# Fitting an antibody to an ArnR1-like winged helix domain

How does an antibody grip a surface crowded with charge? On this ArnR1-like winged helix-turn-helix protein from Thermoproteota, glutamates and arginines lie among a few hydrophobic side chains, and a binder must compensate for the water it strips from each charged group.

Target sequence: MDGMPSRRRSRARIVYEILSTLSREGSMPPTRLSYVARMPYDRFAPLLEQLAEKGLVEMYEENGRRRVRITREGLKALRELSAALQVLQKLGLDEY

Starting antibody Fv: VH: QVQLQESGPGLVKPSQTLSLTCSFSGFSVPLEKMPVGWIRQPSGKGLEWLAYINNFEEKSYNPSLKSRLTISKDTSKNQVSLKITSVTAADTAVYFCARITLMYFYYWGQGTLVTVSS VL: DIQMTQSTSSLSASVGDRVTITCRASQRIDNNLAWYQQKPGKAVKLLIYYASALRSGVPSRFSGSGSGTDYTLTISSLQQEDFATYFCQQGYTISLTFGQGTKLEIK

Backbone model:
């Protein structure tokens, strides 16, 4: 794990972390997902909107509570993104 | 450019089935991966949500109308359909289809007027 | 069902005015609220989602606020193109519901 506090995660890495967490957990409340993204919810909401607009995640209701889940298209994007990030890391372009 | 377009019969007699279709173009996401809903508006009145169908083809209906509504996707024609059975004059409205993202209606069609009259 | 109430059905204002439109939910909806603009002959347009998030391409003079059951849409300096009917909508439950609408007329 890198310990370089002066570097910030790329947007691609943030999206990777969101999608991979949803893939493992199945679903979670949107407020809890904002903690995965390490963002205040006001900054997280536009990112969540973009992922949903691209069809990668969707929101649904379970037991009276709203939850976010990854779609089949989101799982495909996760695999492609994982591969792309690994290439960048091997080339020294995305070590953080 | 993103476009949704409703198509409907214009005029339907009472007790018949109203059938509507919604066609999509210009979206970067194909229809099978796009939640879609229907909303109606009687003349001079508010908006009433009718139904939606999500990425997993799970269907949700307005409870007050559920027994009369059927929503479906036809991905081969790139269309979403809504049927309303046993129509009355109370079903006269402008009918809209819309894309749903995060339980909100992000893209709307222009609407199509349906009149129920003898 | 969650009922959404817009207590004002019609509102008159002049270009340049600050305009506020209100919406109340019959129960707490935890900021799961959207605002729409409807003009004759045009597609309905989403302005605000999650109570206060401005949709891309919407002018910054539009803003949303509120919490719990009480929400507002504000237009900070009304423009000629802003006269329209404005609806709120809750997305808290699967049974989506709209307010009755507020028609904004320019004096």
């Amino acid at each position: 794990m890198d310990g370089m506090p002066s570097r910030r995660r790329s947007r691609a890495r943030i999206v990777y972390e969101i999608l991979s967490t949803l893939s493992r957990e199945g679903s979670m409340p949107p407020t809890r997902l904002s903690y995965v993204a390490r963002m205040p919810y006001d900054r997280f909401a536009p990112l969540l909107e973009q992922l949903a607009e691209k069809g990668l995640v969707e929101m649904y209701e379970e037991n009276g509570r709203r939850r976010v889940r990854i779609t089949r298209e989101g799982l495909k994007a996760l695999r492609e993104l994982s591969a792309a990030l690994q290439v960048l890391q091997k080339l020294g372009l995305d070590e953080y | 450019q993103v476009q949704l377009q409703e198509s409907g019969p214009g005029l339907v007699k009472p007790s018949q089935t109203l059938s509507l279709t919604c066609s999509f173009s210009g979206f970067s996401v194909p229809l099978e991966k796009m939640p879609v809903g229907w909303i109606r508006q009687p003349s001079g009145k508010g908006l009433e949500w009718l139904a939606y169908i999500n990425n997993f083809e799970e269907k949700s209906y307005n409870p007050s109308l559920k027994s009369r509504l059927t929503i479906s996707k036809d991905t081969s024609k790139n269309q979403v359909s809504l049927k309303i059975t046993s129509v009355t004059a109370a079903d006269t409205a402008v009918y809209f289809c819309a894309r749903i993202t995060l339980m909100y209606f992000y893209y709307w069609g222009q609407g199509t007027l349906v009149t129920v009259s003898s | 069902d969650i009922q959404m109430t817009q207590s004002t059905s019609s509102l008159s204002a002049s270009v340049g005015d600050r305009v506020t439109i209100t919406c109340r939910a019959s129960q707490r909806i935890d900021n799961n609220l959207a605002w729409y603009q409807q003009k004759p002959g045009k597609a309905v347009k989403l302005l605000i989602y999650y109570a206060s998030a401005l949709r891309s391409g919407v002018p910054s003079r539009f803003s949303g606020s509120g919490s719990g059951t009480d929400y507002t849409l504000t237009i900070s300096s009304l423009q000629q193109e802003d006269f329209a009917t404005y609806f709120c909508q809750q997305g808290y439950t699967i049974s989506l519901t709209f307010g009755q609408g507020t028609k904004l007329e320019i004096k």

Nothing here is measured: the structures are predicted, and each mutation's effect is inferred from how a model rates the interface. Numbering runs sequentially along each chain, not by an antibody scheme. Each trial modifies the current lead, the best design so far, and is compared with it.

## The acidic helices and their surroundings

What happens when heavy-chain K33→H in CDR-H1 is combined with heavy-chain R99→N in CDR-H3?

The pair ranks far worse, and the start remains the current lead. Heavy-chain K33 originally forms a salt bridge with target E73, while heavy-chain R99 forms one with target E53 and hydrogen-bonds to its backbone. The variant cannot be placed reliably. Losing positive charge beside these glutamates is a plausible cause, but neither mutation can be blamed alone.

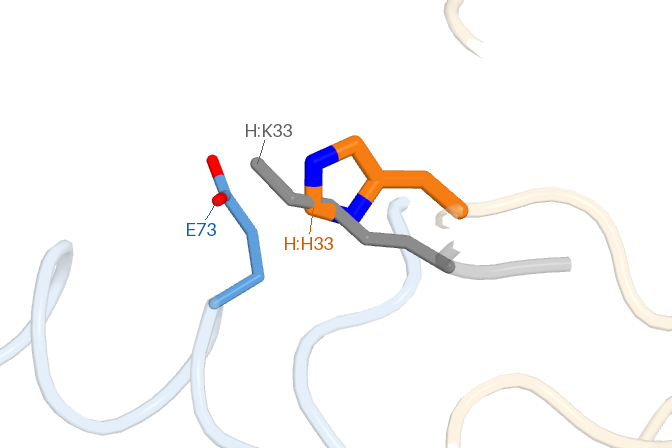
Heavy-chain K33→H is overlaid on the earlier pose near target E73, with the old side chain gray, the new one orange and the target blue. Throughout, dashed lines are the polar contacts of just the one model drawn; the text follows the consensus of the predictions, so the two can differ.

How does heavy-chain T101→I in CDR-H3 fare alongside light-chain Y50→D in CDR-L2?

Together they are predicted to improve binding, and both are kept. The isoleucine gives up threonine's hydrogen bond to target E53 but lies against both A52 and E53. The aspartate replaces tyrosine's packing against target Y41 with a hydrogen bond and adds a salt bridge to target R66. Hydrogen bonds also appear from heavy-chain Y104 and the L102 backbone to target R66, and from light-chain Y49 to target E49. Either mutation, or both, could account for the gain.

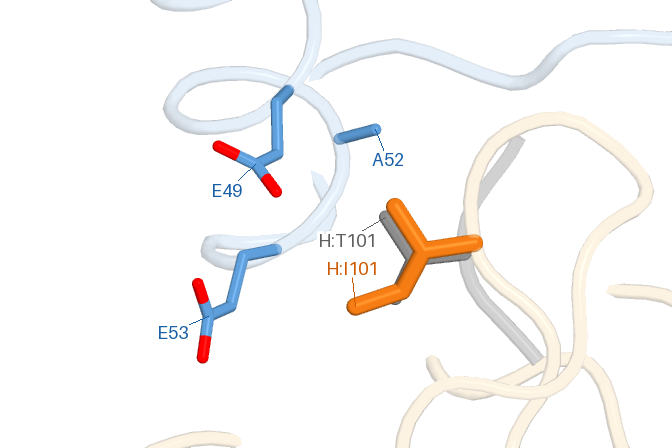
Heavy-chain T101→I is shown with target E49, A52 and E53.

What does light-chain A53→H do in CDR-L2?

It ranks higher and joins the current lead. Alanine has no consistent partner, whereas histidine reaches target D42 and A45 and hydrogen-bonds to the D42 backbone. This added reach seems to outweigh the loss of the heavy-chain L102 backbone bond to target R66.

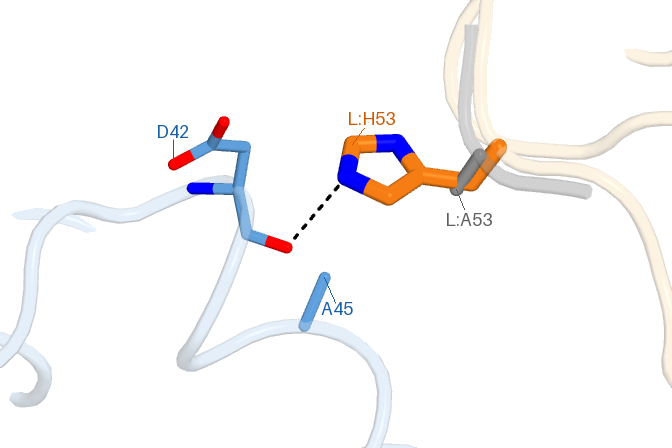
Light-chain A53→H appears beside target D42 and A45.

How does light-chain N32→E in CDR-L1 compare?

This mutation is predicted to weaken binding and is dropped. Asparagine rests against target R66 and hydrogen-bonds to it; glutamate keeps the packing and forms a salt bridge. Since that arginine already pairs with light-chain D50, a second acid may add little, and the longer side chain may fit less comfortably.

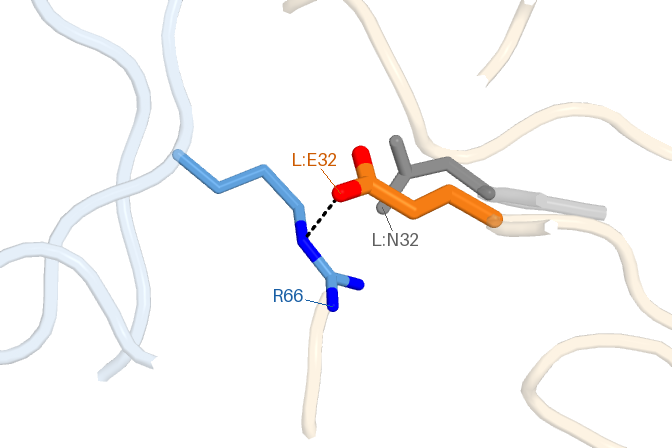
Light-chain N32→E is drawn with target R66.

## Hydrophobic side chains of the heavy chain

What follows from heavy-chain F56→V in CDR-H2?

The design ranks far lower, so phenylalanine stays. Its ring spreads across target E58, R69 and T71, while the valine variant has no dependable predicted placement. A small branched side chain probably cannot cover the same surface.

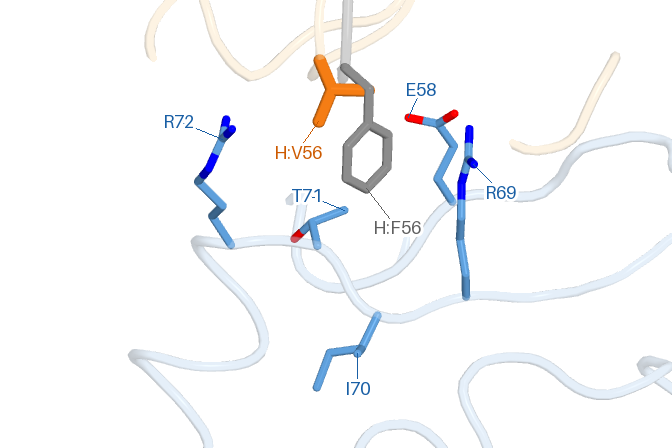
Heavy-chain F56→V is overlaid on the earlier pose near target E58, R69 and T71.

What about heavy-chain L102→V in CDR-H3?

It is predicted to impair binding severely and is discarded. Leucine nestles among target L48, E49 and A52 on a helix and M59 on a strand. With valine, the arrangement of the complex becomes uncertain. Although still hydrophobic, valine is shorter and branches earlier, so it may leave this space poorly filled.

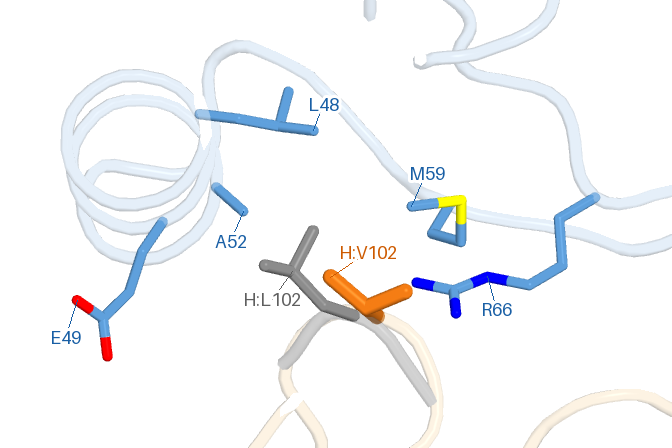
Heavy-chain L102→V is laid onto the earlier pose among target L48, E49, A52 and M59.

## The strands and neighboring loops

How does the design respond to light-chain T93→Y in CDR-L3?

Its rank hardly moves, and threonine is retained. Threonine only grazes target E61, and tyrosine only grazes target G64, so the extra bulk apparently finds little to engage.

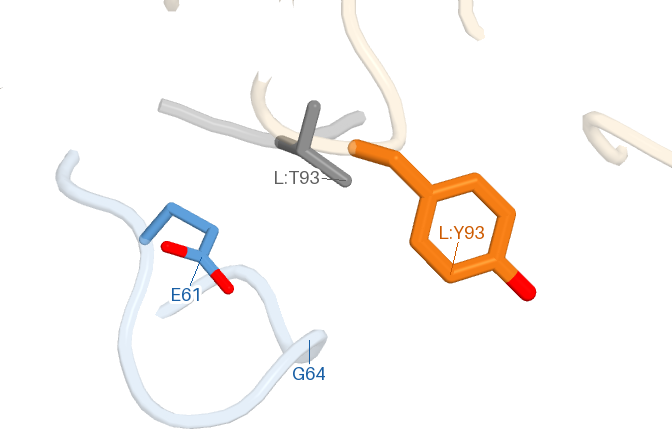
Light-chain T93→Y is shown near target E61 and G64.

What is the effect of heavy-chain N55→S in CDR-H2?

Serine is predicted to strengthen binding and is carried forward. It preserves both backbone and side-chain hydrogen bonding to target E58. Asparagine's packing against target T71 disappears, as does the salt bridge from heavy-chain K33 to target E73. A smaller residue may sit more easily here, but the contacts alone do not explain the gain.

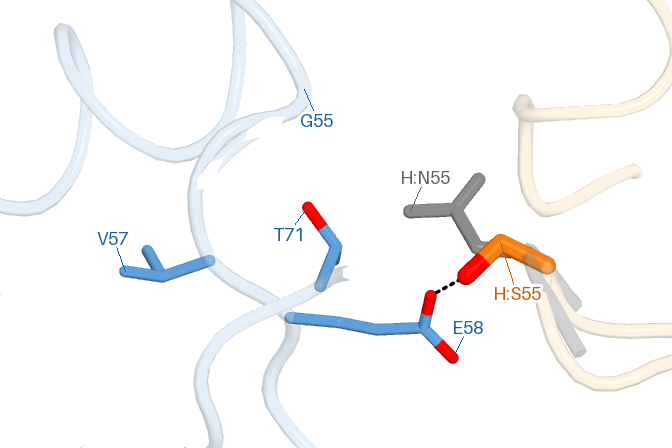
Heavy-chain N55→S appears with target G55, V57, E58 and T71.

Where does light-chain Y92→D in CDR-L3 rank?

It comes out about level, leaving the current lead unchanged. Tyrosine brushes target E61, G64 and R66, while aspartate brushes only R66. The salt bridge between heavy-chain K33 and target E73 returns without evident benefit.

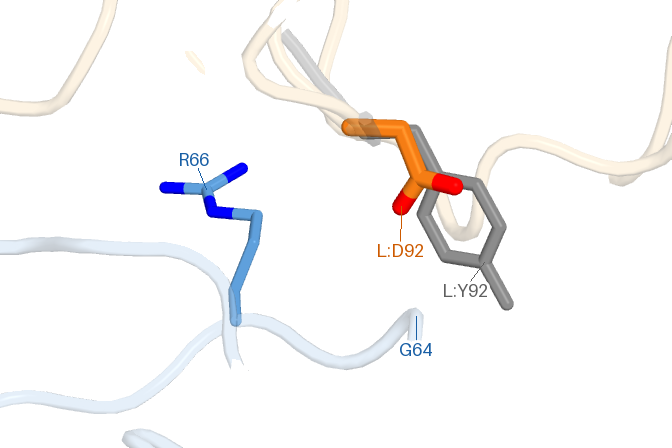
Light-chain Y92→D is drawn beside target G64 and R66.

What does heavy-chain K33→N do in CDR-H1?

The variant ranks better and becomes the current lead. Lysine by now makes only glancing contact with target R72 and E73, and asparagine is similarly loose against target G55 and E73. These contacts offer no clear reason, though the result suggests that this position needs no positive charge.

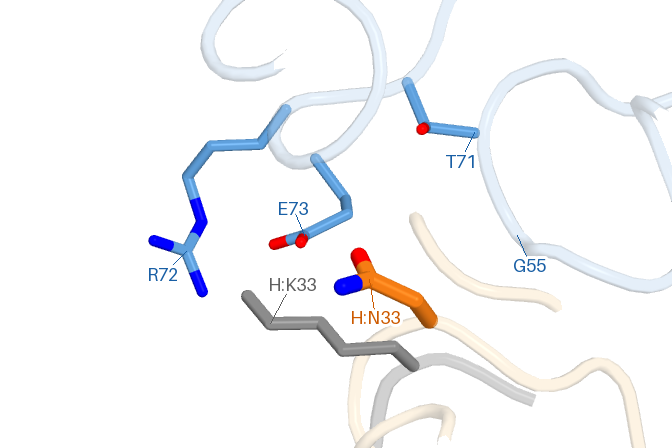
Heavy-chain K33→N is shown with target G55, T71, R72 and E73.

How does light-chain I94→N in CDR-L3 fare?

It is predicted to improve binding and is adopted. Isoleucine lies against target E61 and hydrogen-bonds to it through the antibody backbone. Asparagine retains these contacts and adds hydrogen bonds to that glutamate's side chain and backbone. An amide likely suits this polar stretch of strand better than a hydrocarbon does.

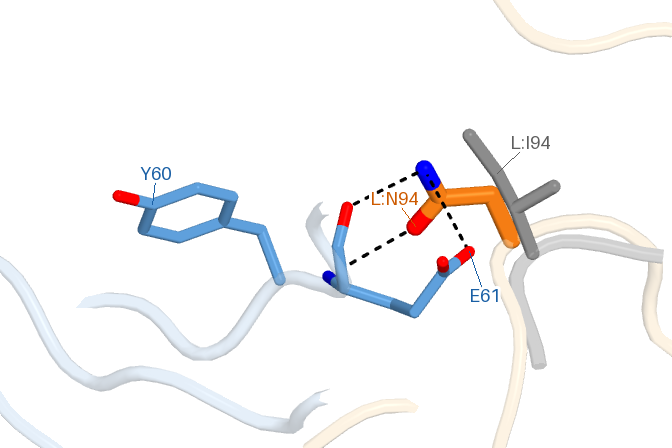
Light-chain I94→N appears next to target Y60 and E61.

What happens with heavy-chain S55→G?

The ranking is essentially unchanged, and serine stays. Glycine loses the side-chain hydrogen bond to target E58 but keeps the backbone one, while heavy-chain P30 gains contact with target E73. Taken with the asparagine result, this suggests that small size matters more here than a side-chain bond.

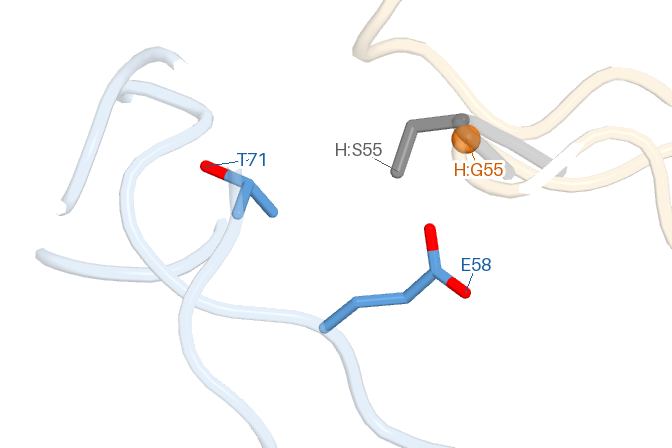
Heavy-chain S55→G is drawn with target E58 and T71.

What comes of pairing heavy-chain E58→H in CDR-H2 with light-chain N32→S?

This trial ranks about the same, and neither mutation is kept. Histidine loses the glutamate's salt bridge to target R69 and finds no lasting partner. Serine maintains asparagine's packing and hydrogen bond with target R66, and light-chain D50 regains a hydrogen bond to target Y41. The salt bridge may be dispensable, or the changes may offset each other.

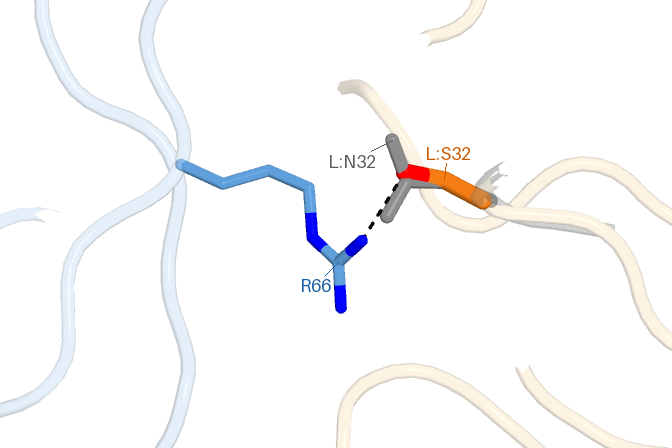
Light-chain N32→S is shown beside target R66.

## The helix face and target R66

How do heavy-chain R99→E and L102→R act together in CDR-H3?

They are predicted to weaken binding greatly and are set aside. In the current lead, heavy-chain R99 lies against target E53 and bonds to its backbone, while heavy-chain L102 sits among target L48, E49, A52 and M59. The variant yields no trustworthy pose. An acid facing a glutamate could be costly, as could a charge in a largely hydrophobic space, but the trial cannot separate them.

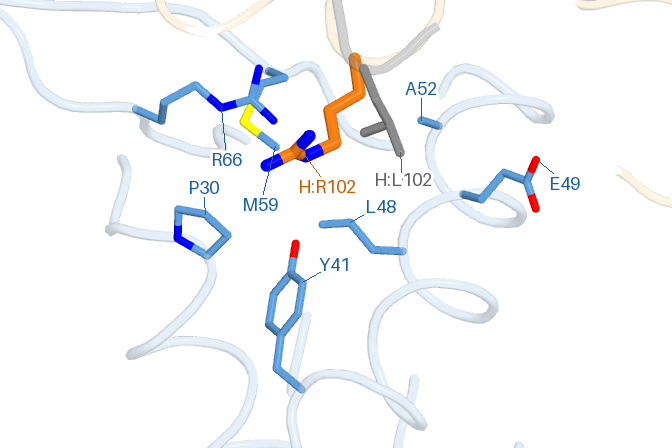
Heavy-chain L102→R is overlaid on the earlier pose near target L48, E49, A52, M59 and R66.

What does the light-chain framework mutation Y49→N change?

Predicted binding holds about steady, and tyrosine remains. Asparagine keeps the hydrogen bond to target E49 without the ring's packing, and light-chain H53 loses its packing against target D42 and A45. Gains elsewhere may compensate: the heavy-chain L102 backbone bonds to target R66, heavy-chain Y107 settles against target E53, and light-chain T93 meets target E61.

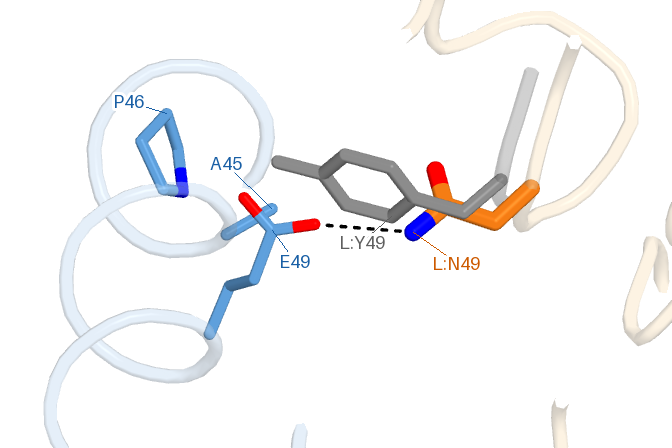
Light-chain Y49→N appears with target A45, P46 and E49.

Where does light-chain N32→D place the design?

It ranks roughly level and is not adopted. Aspartate still rests against target R66, with a salt bridge replacing asparagine's hydrogen bond. Neither acid improves on asparagine here. The shorter one may be easier to accommodate, although glutamate was tried in an earlier design.

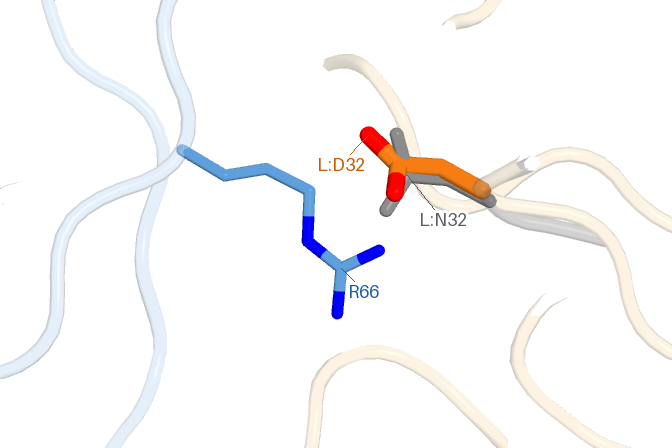
Light-chain N32→D is drawn with target R66.

## The whole interface

The best design carries heavy-chain K33→N, N55→S and T101→I with light-chain Y50→D, A53→H and I94→N. It ranks far higher than the start, and its interface is predicted with confidence.

Its sequence: VH: QVQLQESGPGLVKPSQTLSLTCSFSGFSVPLENMPVGWIRQPSGKGLEWLAYINSFEEKSYNPSLKSRLTISKDTSKNQVSLKITSVTAADTAVYFCARIILMYFYYWGQGTLVTVSS VL: DIQMTQSTSSLSASVGDRVTITCRASQRIDNNLAWYQQKPGKAVKLLIYDASHLRSGVPSRFSGSGSGTDYTLTISSLQQEDFATYFCQQGYTNSLTFGQGTKLEIK

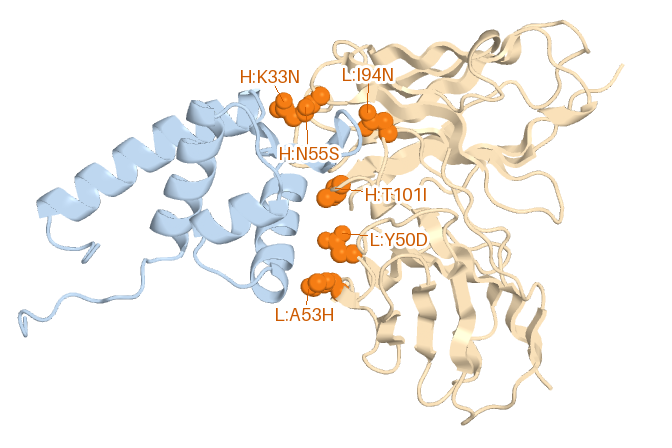
The final complex shows the target in pale blue and the antibody in pale orange, with side chains that differ from the start as orange spheres.

The predictions favor well-fitted hydrophobic anchors: leucine at heavy-chain 102 between the target's helix and M59, and phenylalanine at heavy-chain 56 across target E58, R69 and T71. They also support keeping heavy-chain R99 beside target E53, though it is never changed alone.

Around these anchors, they favor a small residue at heavy-chain 55, asparagine at heavy-chain 33, histidine at light-chain 53 reaching target D42 and A45, and an amide at light-chain 94 for target E61. Heavy-chain I101 against the helix and light-chain D50 facing target R66 are supported as a pair.

They argue against shrinking either anchor to valine, placing glutamate at light-chain 32, or combining an acid at heavy-chain 99 with arginine at 102. On this charged surface, an extra salt bridge is not by itself enough to improve predicted binding.